# Swaps in an antibody Fv against a Legionellales HPt domain-containing protein

The target was an HPt domain-containing protein from Legionellales, possibly a single domain of it: MSHTKPPIDWSHCLQRCNNNATLAHDLLNMLAKELPQNKLAIQQAQKESSNANLQQHIHKLHGACACCGADSLQRMLAQLENKLSQQQTLSQQTINALLDEIDRTLLAIQTTSYLSAAS

The starting Fv, numbered sequentially along each chain, was: VH: QVQLVQSGAEVKKPGSSVKVSCKASGGTFSDLIISWVRQAPGQGLEWMGGIGVGKGTTNYAQKFQGRVTITADESTSTAYMELSSLRSEDTAVYYCARLSELYSESRDRTSYALDIWGQGTTVTVSS VL: QSALTQPASVSASPGQSITISCTGTSSDVGRLLYVSWYQQHPGKAPKLLIFDASERASGVSHRFSGSKSGNTASLTISGLQAEDEADYYCASLYPLLRVVFGTGTKVTVL

All structures and binding outcomes here were computational predictions, and none was measured.

## Light R31->N

Light R31, in CDR-L1, formed salt bridges with target D100 and D103, lay against target N96 and L99, and came close to the like charge of target K39. Swapping it for asparagine was expected to hurt binding, so the starting design remained the parent sequence.

The asparagine only grazed target N96 and D100, and heavy K55 lost touch with target S113. A short, neutral amide could not form the salt bridges, which probably outweighed any relief from removing a positive charge near K39.

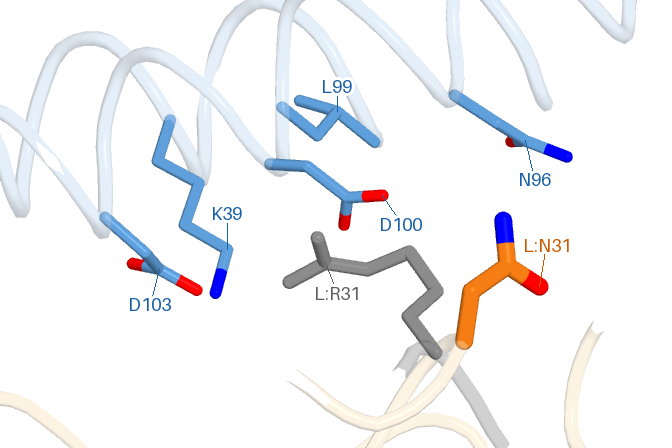
Light R31->N, with the old side chain in gray, the new one in orange, and target K39, N96, L99, D100 and D103 in blue. Only one of the repeated predictions is pictured each time, with dashes for its possible hydrogen bonds; the description keeps to bonds found in a majority of the models.

## Light V29->D

Light V29, also in CDR-L1, made no lasting contact with the target. An aspartate here was expected to help binding, and this mutant became the parent sequence.

The aspartate made no lasting contact either, but its surroundings changed. Light R31 no longer sat near target K39 and gave up its salt bridge to target D103, while light P95 picked up target L107. The swap may have shifted the loop or its local charge balance, although the contacts offered no direct explanation for the gain.

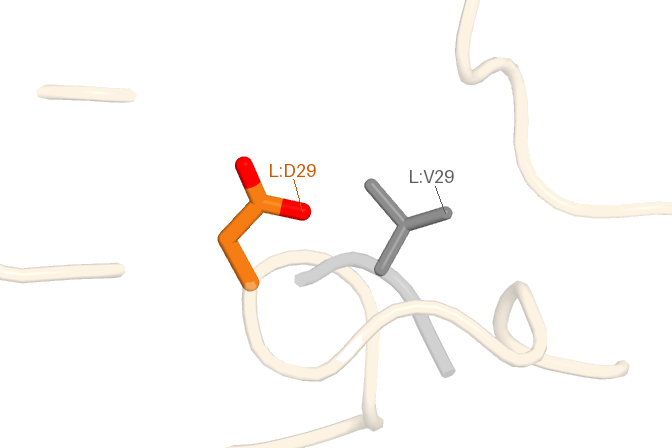
Light V29->D, with the old binder overlaid on the new pose and no target residue near enough to draw.

## Heavy L99->F

Heavy L99, at the base of CDR-H3, did not reliably reach the target. The swap to phenylalanine was expected to help, and it joined light D29 in the parent sequence.

The new ring rested against target L107, a helix residue already contacted by heavy Y112 and light Y34. The larger side chain probably bridged a gap that leucine had left, burying more of this hydrophobic spot.

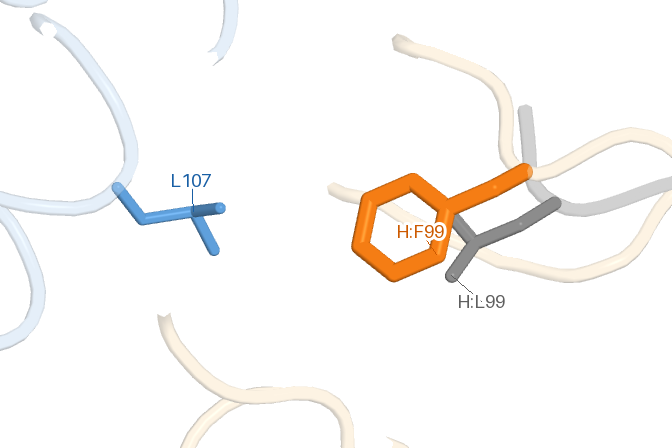
Heavy L99->F beside target L107.

## Light R31->S

By now light R31 lay along target N96, hydrogen-bonded to it, and kept its salt bridge to target D100. With serine in its place, the mutant was expected to hurt binding badly, and the arginine stayed.

Serine made only glancing contact with D100. Across the interface, heavy I33 and T57 both lost target Y114, and heavy E101 lost target T111. Together with the asparagine mutant, this suggested that the position needed length and positive charge, and that the arginine helped hold the whole Fv in place.

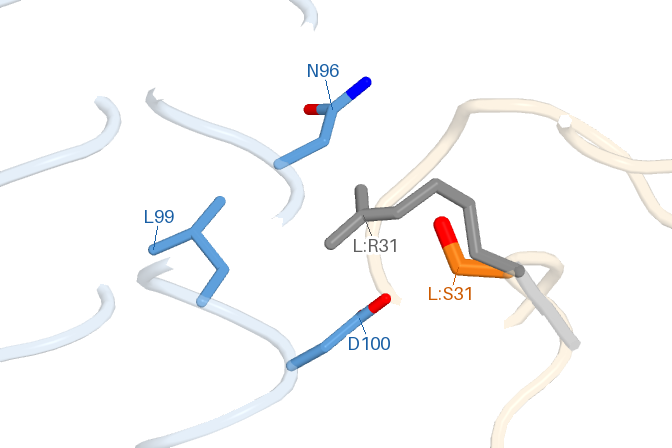
Light R31->S with target N96, L99 and D100.

## Light L97->Q

Light L97, in CDR-L3, leaned against target Y114 and was swapped for glutamine. The change was expected to help, and it was carried into the parent sequence.

The glutamine hydrogen-bonded to target T111 instead of contacting Y114. Heavy T57 also let go of Y114, and light P95 lost target L107. Pairing an amide with the helix's threonine was apparently worth more than those nonpolar contacts.

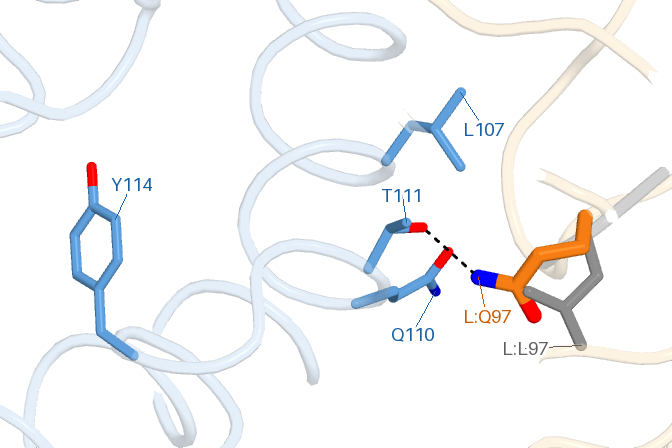
Light L97->Q with target L107, Q110, T111 and Y114.

## Heavy G54->V

Heavy G54 sat in CDR-H2 with no persistent target contact. Valine here was expected to make little difference, so glycine was kept.

The valine found no partner either. The loop seemed to tolerate a branched side chain, but the added bulk gained nothing from the target.

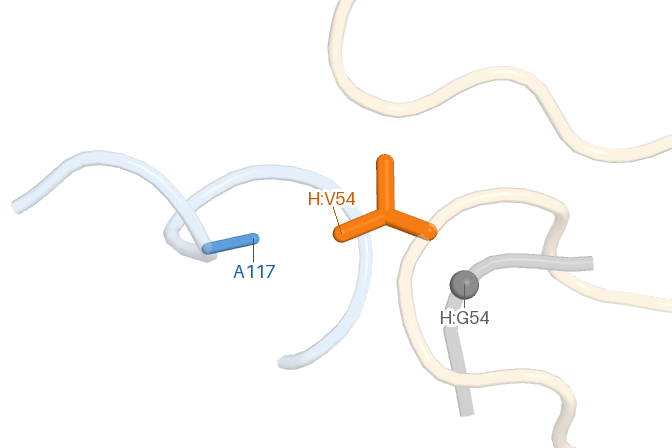
Heavy G54->V near target A117.

## Light D29->V

Light D29 just brushed target K39 in the parent sequence, and this swap restored the original valine. It was expected neither to help nor to hurt, and the aspartate stayed.

Valine again stood clear of the target. Any attraction between D29 and K39 was therefore probably weak, and the aspartate's earlier benefit seemed not to hold once heavy F99 and light Q97 were present.

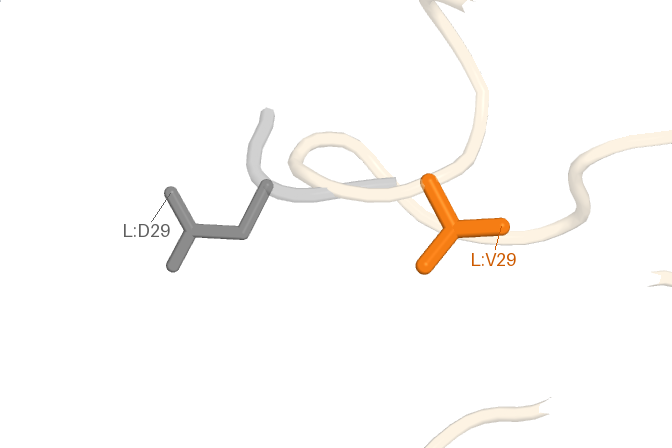
Light D29->V, with the old binder superposed on the new pose and the target too distant to draw.

## Heavy D108->E

Heavy D108, in CDR-H3, rested against target T4 in the N-terminal loop. Lengthening it to glutamate was expected to leave binding much as it was, and the swap was not kept.

The glutamate skimmed target T4 and K5 without forming a salt bridge to the lysine. This edge of the interface appeared indifferent to the length of the acid.

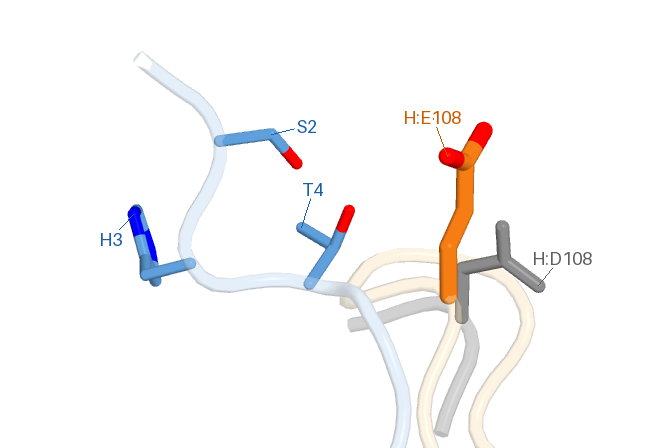
Heavy D108->E with target S2, H3 and T4.

## Light L33->Y

Light L33, in CDR-L1, nestled against target D100, D103 and R104, about a turn of helix. Tyrosine at this position was expected to hurt binding severely, so the parent sequence kept its leucine.

The mutant could not be placed on the target with confidence, which left no trustworthy new contacts to read. Most likely the leucine filled a snug space between these charged side chains, where a long, rigid ring would not fit.

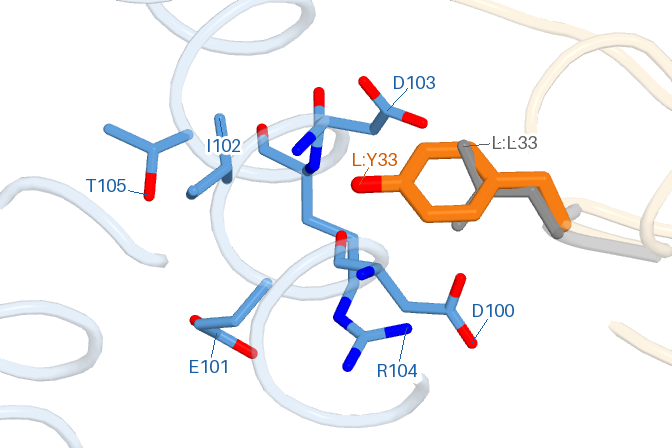
Light L33->Y, with the mutant overlaid on the parent's pose beside target D100, D103 and R104.

## Heavy Y112->R

Heavy Y112, in CDR-H3, lay across target L107 and T111. The swap to arginine was expected to hurt a great deal and was dropped.

The arginine still touched L107 and even hydrogen-bonded to T111, and light P95 regained L107. However, heavy E101 lost its contact with T111, and the hydrogen bonds from light R31 to target N96 and from light Q97 to T111 disappeared. A flexible, charged side chain was probably a poor substitute for a flat ring on this largely nonpolar patch, and it may have unsettled the pose.

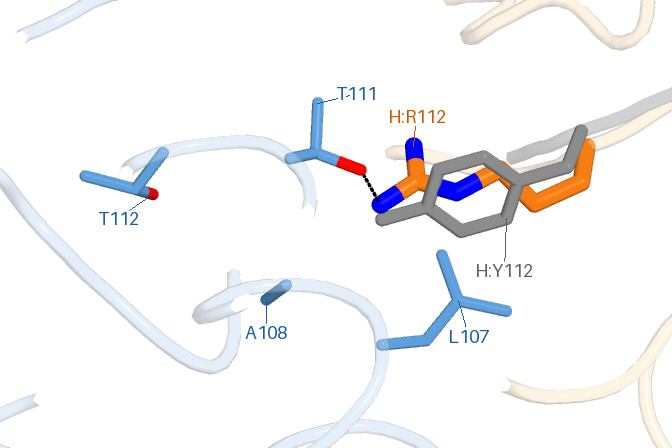
Heavy Y112->R with target L107, A108, T111 and T112.

## Heavy R109->W

Heavy R109, in CDR-H3, sat near the like charge of target R104 and was swapped for tryptophan. No real change in binding was expected from this mutant, and the parent sequence stood.

The indole lay against target T4 and R104, with the charge pairing gone. Since neither change brought a net gain, the repulsion was probably mild, perhaps because water screened it.

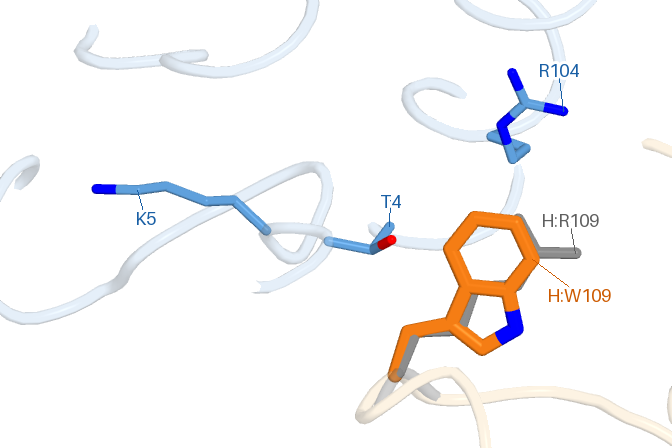
Heavy R109->W with target T4, K5 and R104.

## Light L96->F

Light L96, in CDR-L3, was linked to target Q110 by a backbone hydrogen bond. With phenylalanine there, binding was expected to stay about level, so leucine was retained.

The backbone bond survived, and the ring added contacts with target P36, L106 and Q110. Heavy Y112 gained a hydrogen bond to target T111 and light P95 reached target L107, but light Q97 lost its own bond to T111. The gains and the loss may have cancelled.

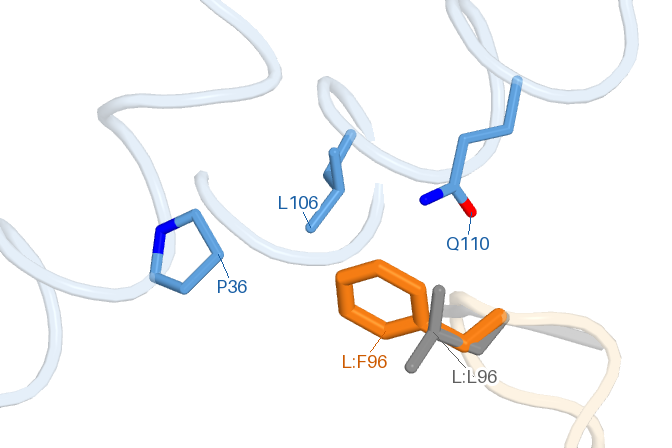
Light L96->F with target P36, L106 and Q110.

## Light Q97->V

Light Q97 hydrogen-bonded to target T111 in the parent sequence. Swapping it for valine was expected to hurt, and the glutamine stayed.

Valine fell out of contact with the target. Heavy E101 and Y112 both formed hydrogen bonds to T111, while light R31 lost its bond to target N96. With leucine and valine both faring worse than glutamine, the position seemed to prefer a polar side chain long enough to reach the helix.

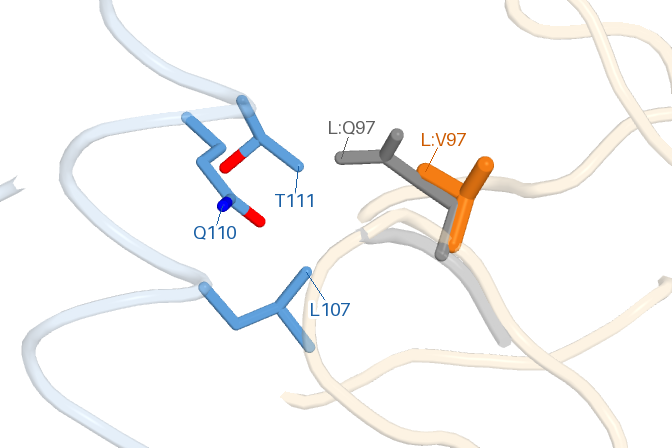
Light Q97->V with target L107, Q110 and T111.

## Light L96->H

Light L96, still held to target Q110 by its backbone hydrogen bond, was next swapped for histidine. The effect on binding was expected to be negligible, and the parent sequence was unchanged.

The histidine preserved the backbone bond, lay against Q110 and hydrogen-bonded to it through the side chain too. Leucine, phenylalanine and histidine all fared alike, which suggested that the backbone link mattered more than the side chain.

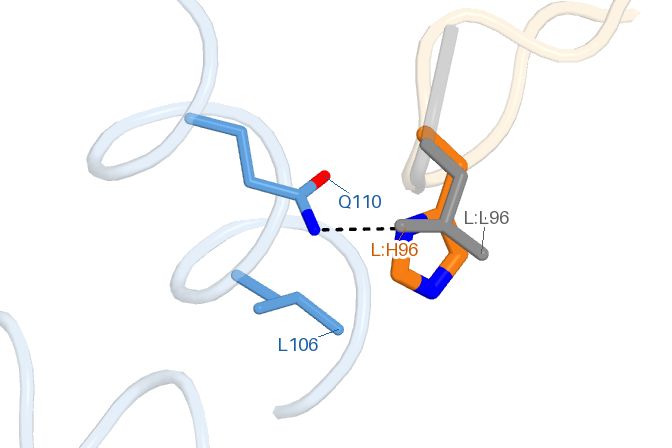
Light L96->H with target L106 and Q110.

## Heavy Y112->F

Heavy Y112 covered target L107 and T111, and the swap to phenylalanine removed only its hydroxyl. This was expected to be roughly neutral, so tyrosine was kept.

Phenylalanine covered the same residues, and heavy K55 gained a hydrogen bond to target S116. Set beside the arginine mutant, this pointed to the aromatic ring as the useful part and the hydroxyl as dispensable.

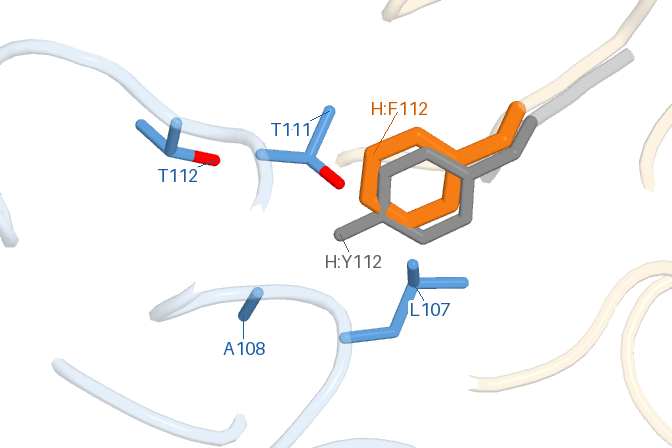
Heavy Y112->F with target L107, A108, T111 and T112.

## The best design and what the target wanted

The best design carried light V29->D, heavy L99->F and light L97->Q. It had a confidently modelled interface and was predicted to bind far better than the starting Fv.

Its sequence was: VH: QVQLVQSGAEVKKPGSSVKVSCKASGGTFSDLIISWVRQAPGQGLEWMGGIGVGKGTTNYAQKFQGRVTITADESTSTAYMELSSLRSEDTAVYYCARFSELYSESRDRTSYALDIWGQGTTVTVSS VL: QSALTQPASVSASPGQSITISCTGTSSDDGRLLYVSWYQQHPGKAPKLLIFDASERASGVSHRFSGSKSGNTASLTISGLQAEDEADYYCASLYPLQRVVFGTGTKVTVL

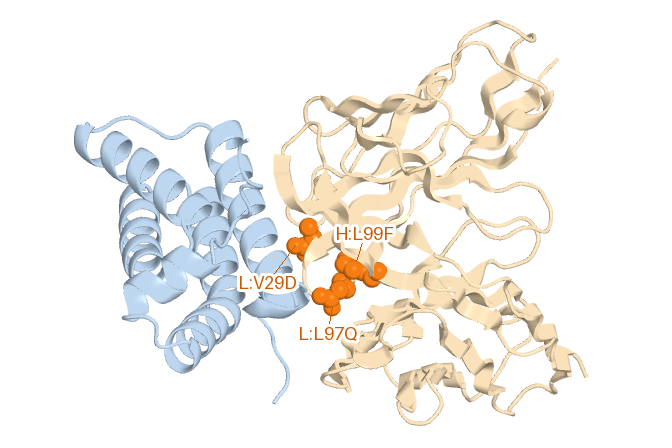
The final complex, with the target in pale blue, the binder in pale orange, and the side chains that differ from the start as orange spheres.

The predictions favored a binder that followed the target helix from N96 to T111 and matched its changing chemistry. At the acidic end, they favored a long, positive side chain at light 31, reaching target N96 and D100, and a leucine-sized one at light 33, between target D100, D103 and R104. Around target L107, they favored aromatic rings, with phenylalanine at heavy 99 and either tyrosine or phenylalanine at heavy 112. Farther along, they favored glutamine at light 97 to hydrogen-bond with target T111, next to the backbone bond between light 96 and target Q110.

The swaps tried at heavy 54, 108 and 109 and at light 96 made little predicted difference, even when they added contacts, and the case for aspartate at light 29 remained uncertain. The predictions argued against a short neutral residue at light 31, a bulky ring at light 33, a nonpolar side chain at light 97, and a positive charge in place of the ring at heavy 112.